# Nanobody mutations against a DUF4102 domain-containing protein

The target was a DUF4102 domain-containing protein from Betaproteobacteria.

Target sequence: MKLSKQQKEDLIKELSLPWGSVNLMCDGYLVSLNVERKTAMTFRVYTYVNGLMKAAWVIGSNPAPEQKFLRQSVRPNLSPAKRSKMEKALGKRHVSKDPYFSGSYTIYLPDWSTGKAAINHLCKVCESITIPSKAEAQAIIEAGAAAAKQSKESKHESEEQRAAA

Starting nanobody: EVQLVESGGGVVQPGRSLRLSCAASGFTVSDYQMHWVRQAPGKGLEWIGNIDSDGSTDYNPSLKSLVTISRDDSTNTLYLQMNSLRAEDTAIYYCARLNDFVYGYADFPFYWGKGTLVTVSS

Computed backbone of the complex, before any changes:
């Protein structure tokens, strides 16, 4: 299923507002887009999947399905300025042939400058997008928060059991 | 200003061990989840593992027996110990700072070092 033109426009409008918030069911995942404060003067749109944003998704760990909902960024190992400095010091041939200097990497970032960019990305990468009820979305968000809390408590209890023994 | 600087890379023979360092400045390393990540030539990024603020570690299962992450809070430095190195461990190794966050409580930005190259070759 796809979003209608009117649905996309309504979602983008919501995401133009401070603290704007949308929830979408995307290929069986709850994908949330929230406008949240980054600094005292700036807001960004943040992506959550099933109520969480995991650091491991950003870094390009073992393939995770959640990464497709994030902003893909391909970056050179050296910044343009640093590359130019190294080329002057070592020569272009040396820099271009050294894997340390010549490579690039991909990361998957949770933040967007606009809601339009985020919505357009989801429409591009997802086969099915629907708008869930508020109750359905809230239940999934709460389950994600509860699972994260339980995982932390399990770790803590294991450490306490080891220390007591 | 937040900075992460990796060091300790170089050419090593198969079967040897190597310890990489990540010097952090502009923040306290023990306040954050810190990660090691690598990229082999022509491959995607591979998460190696992390150390959380409480000192607990978590590792990529395929690398767990070969790597150990630690930190020295007095020098604000993160370490990656790698043992029994193989040719497939040839990669650029990065350290990074990033926490998980729960819906509505974003804790971003992500900070990332420039990397240090490890080449495993005879």

The site centred on target strands bearing Asn34, Glu36, Tyr46 and Tyr48, together with the stretch from Gly51 to Ile59. The binder's CDR3 loop covered much of this surface, while its framework met target Ile59, Tyr100 and Tyr105. Numbering is sequential along each chain and follows no antibody scheme.

All structures and outcomes here came from computational prediction, with no affinity measured.

## G104I

G104I, in CDR3, greatly reduced predicted binding relative to the start. The glycine backbone had hydrogen-bonded to target Tyr48, and the mutant could not be placed reliably on the target. A branched side chain probably did not fit the space or backbone shape there.

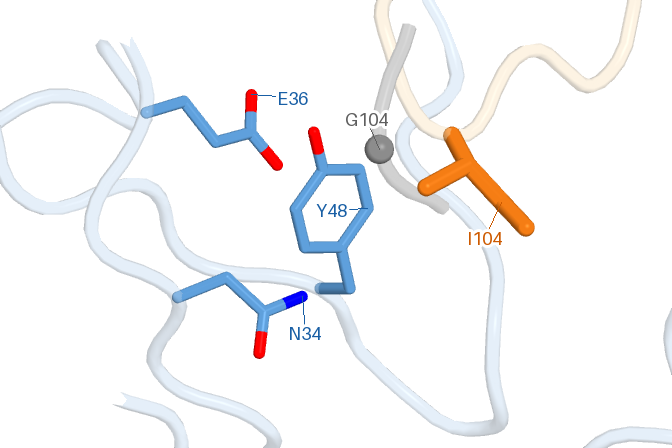
G104I beside target Asn34, Glu36 and Tyr48, with the old residue gray, the new one orange and the target's residues blue. Dashes in these pictures mark polar contacts in a single prediction; the text goes by what most predictions agree on, which may be fewer bonds.

## D100Q

With D100Q, also in CDR3, predicted binding was sharply reduced. Asp100 had rested against target Lys54 and hydrogen-bonded to the backbone of target Ala55. Glutamine gave no dependable complex, suggesting that a short, negative side chain suited this spot beside a lysine.

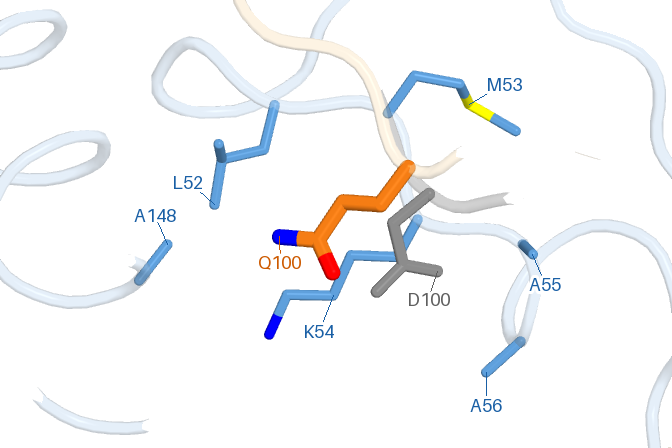
D100Q near target Met53, Lys54, Ala55 and Ala56.

## Y103G

The CDR3 mutation Y103G caused a large reduction in predicted binding. Tyr103 had hydrogen-bonded to target Ser21 and Asn34, contacted Ser32, Tyr48 and Ile141, and paired backbones with Gly51. The mutant's binding mode was uncertain, plausibly because glycine removed both ring and hydroxyl while loosening the loop.

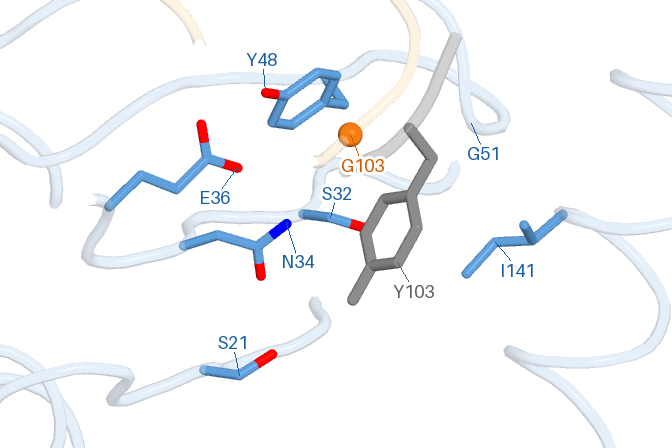
Y103G among target Ser21, Ser32, Asn34, Tyr48, Gly51 and Ile141.

## L98M

L98M improved predicted binding and became the running best. In CDR3, leucine had touched target Ala55 and Val58, whereas methionine kept only Val58. Binder Gln39 moved its hydrogen bond from target Ser104 to Asn77, and the backbones of binder Gly42 and Tyr105 gained bonds to target Asn77 and Tyr48, respectively. Flexible methionine may have let the binder settle differently, although some packing was lost elsewhere.

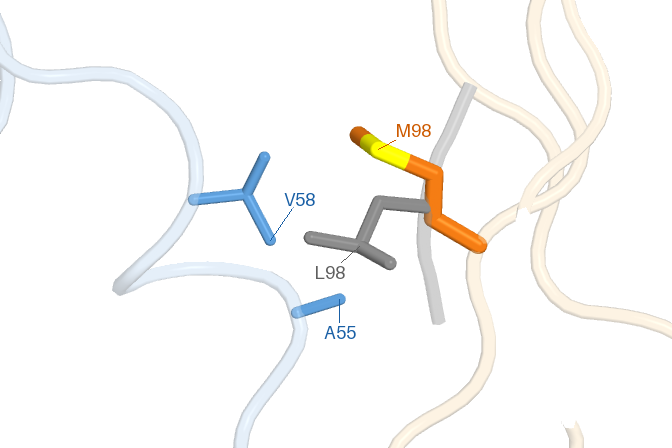
L98M beside target Ala55 and Val58.

## F101L and F108Y

Adding F101L and F108Y to the L98M design reduced predicted binding. Within CDR3, Leu101 kept phenylalanine's contacts with target Met53 and Pro110 but lost Tyr48. Binder Tyr108 retained the old packing, reached target Lys38 and hydrogen-bonded to Asp111. The loop's backbone bonds to target Tyr48 disappeared, which may have outweighed those gains, but neither mutation was tested alone.

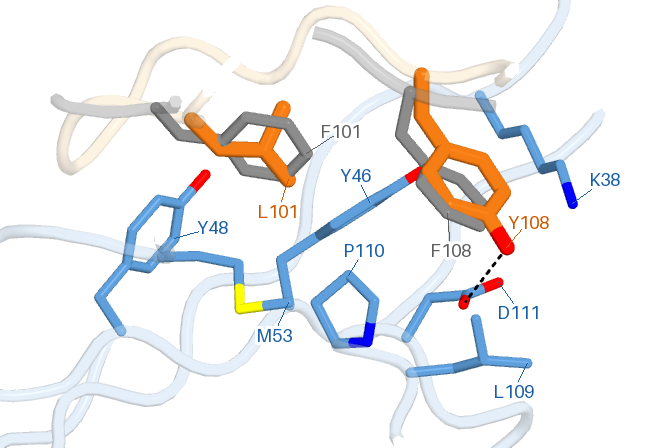
F101L and F108Y with target Lys38, Tyr46, Tyr48, Met53, Pro110 and Asp111.

## Y105Q and F110E

The CDR3 pair Y105Q and F110E reduced predicted binding. Binder Tyr105 had made a backbone hydrogen bond to target Tyr48, while glutamine only grazed Glu36 and Tyr48. Binder position 110 exchanged packing against target Val58 for a salt bridge to Arg75. Framework bonds to target Asn77 also vanished, so the losses may have exceeded the gains.

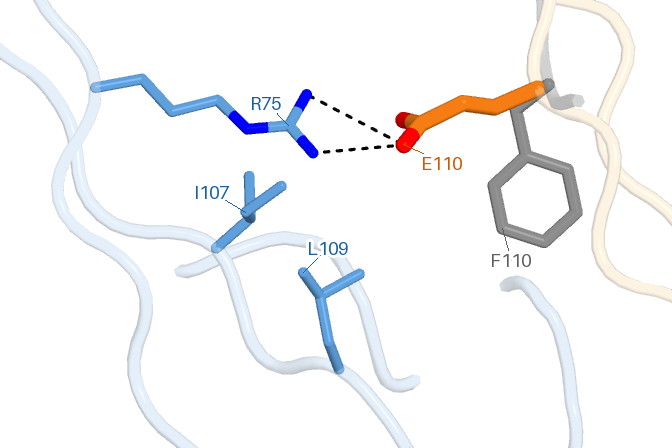
F110E near target Arg75, Ile107 and Leu109, with the old binder overlaid on the new pose.

## H35M and N99K

Predicted binding was greatly reduced by H35M in CDR1 combined with N99K in CDR3. In the running best, both original residues only brushed target Ala55, yet the mutant had no reliable bound structure. Such light contacts did not explain the loss.

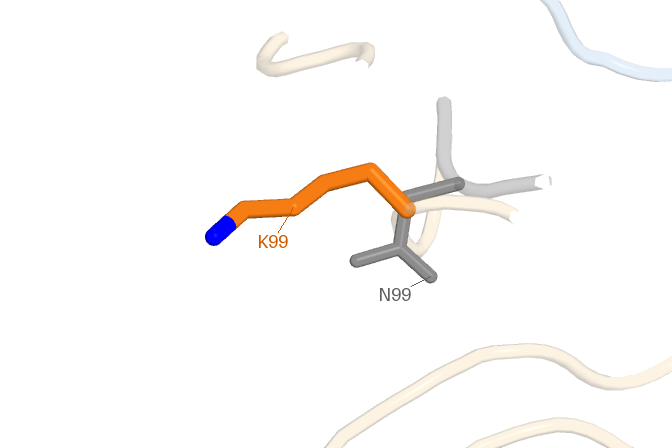
N99K, with the mutant superimposed on the earlier design's pose.

## D54K

D54K, in CDR2, improved predicted binding and joined L98M in the running best. Aspartate had scarcely reached target Lys152 and His156, whereas the longer lysine lay against Lys152. Binder Asp52 lost its salt bridge to that same residue. Packing between the lysines' hydrocarbon stems may have helped, since charge alone would have suggested the opposite outcome.

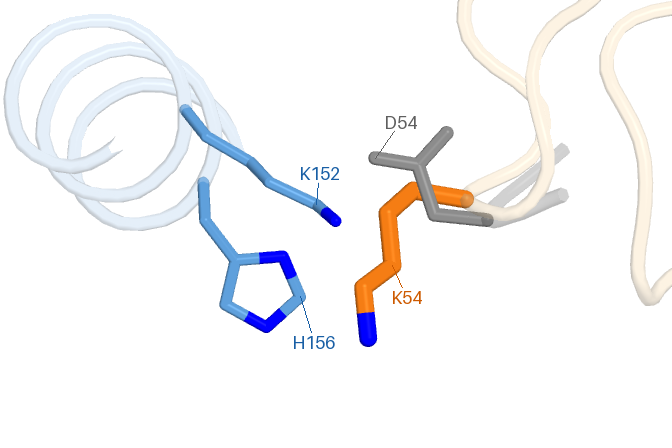
D54K beside target Lys152 and His156.

## Y32G

The CDR1 mutant Y32G showed reduced predicted binding. Neither tyrosine nor glycine made a lasting contact with the target, and binder Val102 even regained packing against target Leu52. The contacts offered no explanation, though the ring may have supported the binder's own loops.

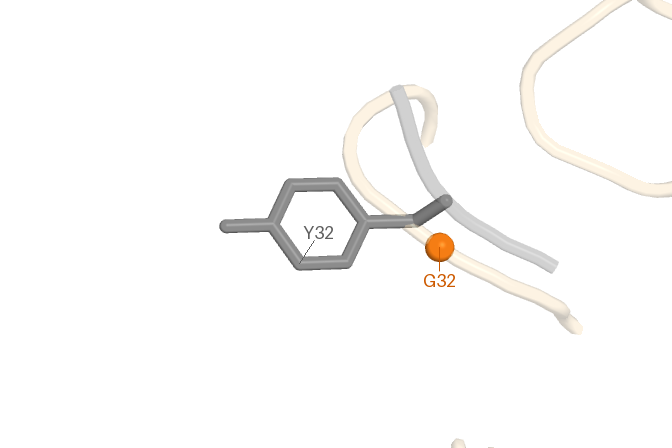
Y32G, with no target residue near enough to be drawn.

## F108T

F108T reduced predicted binding severely. This CDR3 ring had lain against target Tyr46, Pro110 and Asp111, but threonine held no stable contact and was probably too small to span that surface. Hydrogen bonds from binder Gln39 and Gly42 to target Asn77 were also lost, and new packing elsewhere did not compensate.

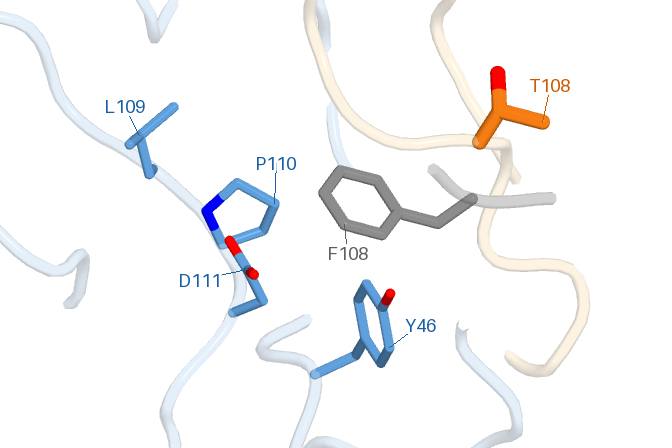
F108T with target Tyr46, Leu109, Pro110 and Asp111.

## G104N

With G104N, predicted binding was greatly reduced. Glycine's backbone had bonded to target Tyr48, and asparagine left the complex poorly defined. Since polar asparagine fared like nonpolar isoleucine, this CDR3 position probably depended on glycine's small size or backbone freedom.

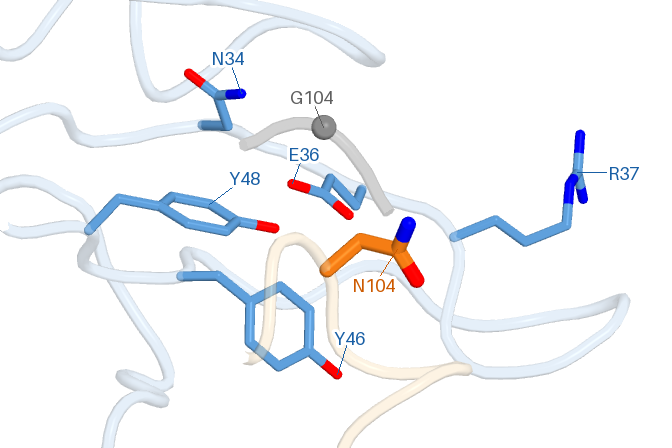
G104N overlaid on the earlier design's pose, near target Asn34, Glu36, Tyr46 and Tyr48.

## D52Y and F110K

Together, D52Y in CDR2 and F110K in CDR3 sharply reduced predicted binding. Binder Asp52 had no persistent target partner, while Phe110 contacted target Val58 and Leu109. No trustworthy complex emerged. Lysine may have been ill suited to a hydrophobic patch near target Arg75, but the bulky tyrosine could also have contributed.

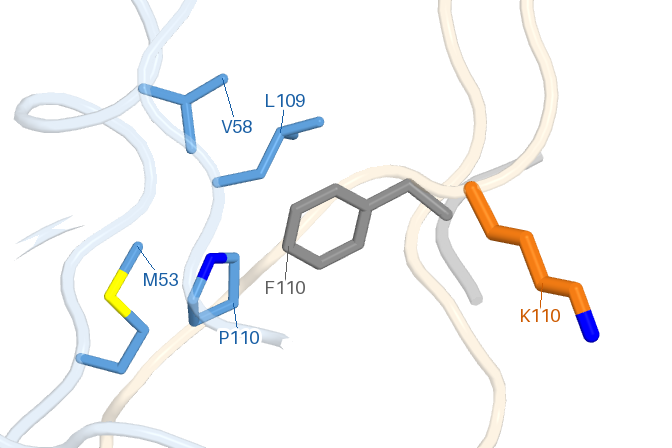
F110K among target Met53, Val58, Leu109 and Pro110.

## H35L

A large reduction in predicted binding followed H35L. The CDR1 histidine had only skimmed target Ala55, which did not explain why the mutant could not be docked convincingly. Both designs with a nonpolar replacement here fared badly, so histidine's shape or polarity may have mattered within the binder.

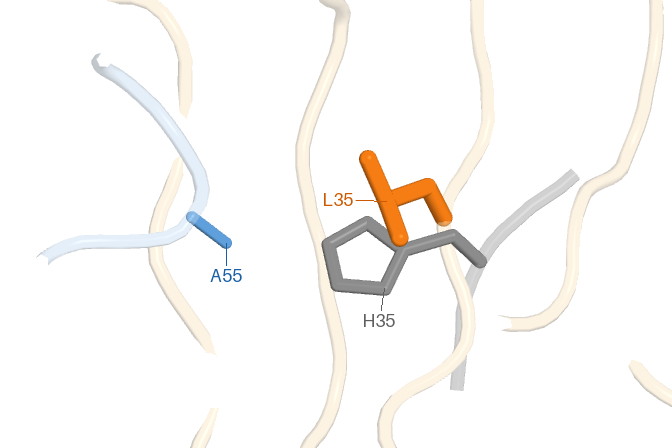
H35L beside target Ala55.

## P109D and F110E

P109D with F110E improved predicted binding, and both CDR3 mutations entered the running best. Position 109 had no consistent target contact before or after. Binder Glu110 replaced packing against target Val58 and Leu109 with a salt bridge to Arg75. In the framework, Leu45 gained a backbone bond to target Ser61 as binder Trp47 lost one, and bonding to target Asn77 rearranged. F110E had formed the same bridge alongside Y105Q, when predicted binding fell, so the bridge alone could not be credited.

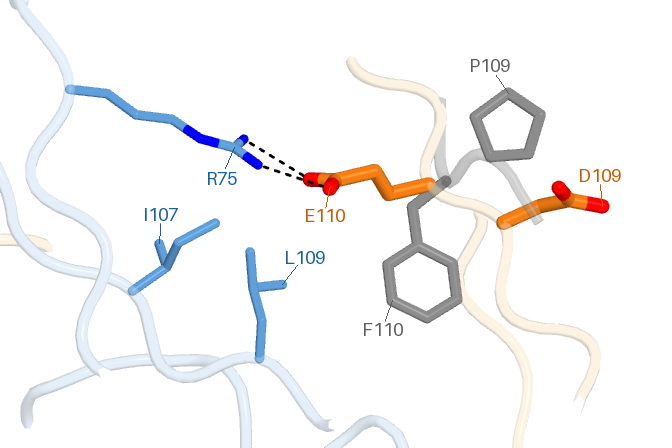
P109D and F110E with target Arg75, Ile107 and Leu109, the old binder overlaid on the new pose.

## F101W and F108M

The CDR3 mutant carrying F101W and F108M had greatly reduced predicted binding. Binder Phe101 had nestled among target Tyr46, Tyr48, Met53 and Pro110, and binder Phe108 had met target Val58 and Pro110. The mutant's placement was unreliable. Tryptophan may have crowded the site, or methionine may have failed to replace a flat ring.

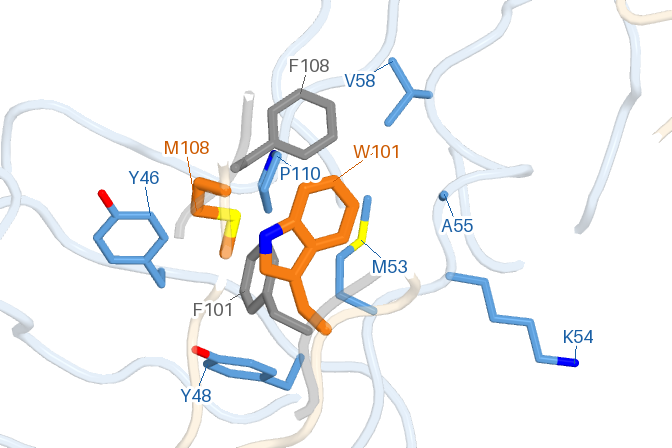
F101W and F108M among target Tyr46, Tyr48, Met53, Val58 and Pro110.

## The design with D54K, L98M, P109D and F110E

The best design overall carried these four mutations, and its predicted binding was greatly improved over the start, with a confidently modelled interface.

Final sequence: EVQLVESGGGVVQPGRSLRLSCAASGFTVSDYQMHWVRQAPGKGLEWIGNIDSKGSTDYNPSLKSLVTISRDDSTNTLYLQMNSLRAEDTAIYYCARMNDFVYGYADFDEYWGKGTLVTVSS

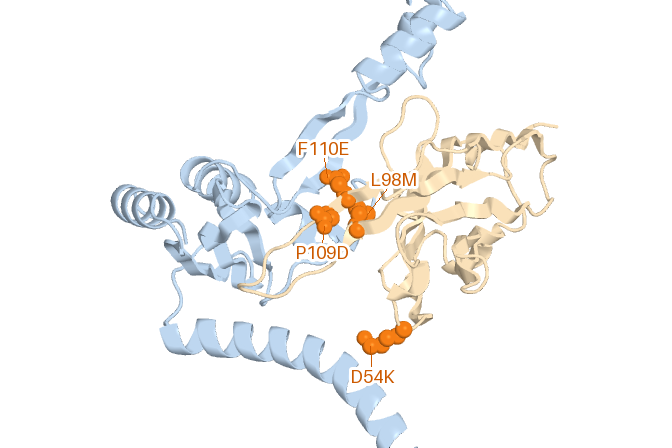
The final complex, with the target pale blue, the binder pale orange and the side chains changed by D54K, L98M, P109D and F110E as orange spheres.

## What this target wanted from a binder

The predictions favored a closely fitted CDR3: a short acid at 100 beside target Lys54, tyrosine at 103 for packing and hydrogen bonds, and glycine at 104 against target Tyr48. Phenylalanines were preferred at binder positions 101 and 108, although 101 was only changed in pairs. Hydrophobic framework residues Val37, Leu45, Trp47 and Trp112 covered target Ile59 but were never varied.

Around this core, the models preferred flexible methionine at binder position 98, lysine at 54, and Asp109 together with Glu110, the latter facing target Arg75. They argued against adding a side chain at binder position 104, stripping the rings from 103 or 108, or exchanging Asp100 for glutamine. They also favored keeping binder Tyr32 and His35, whose replacement lowered predicted binding despite little or no contact with the target.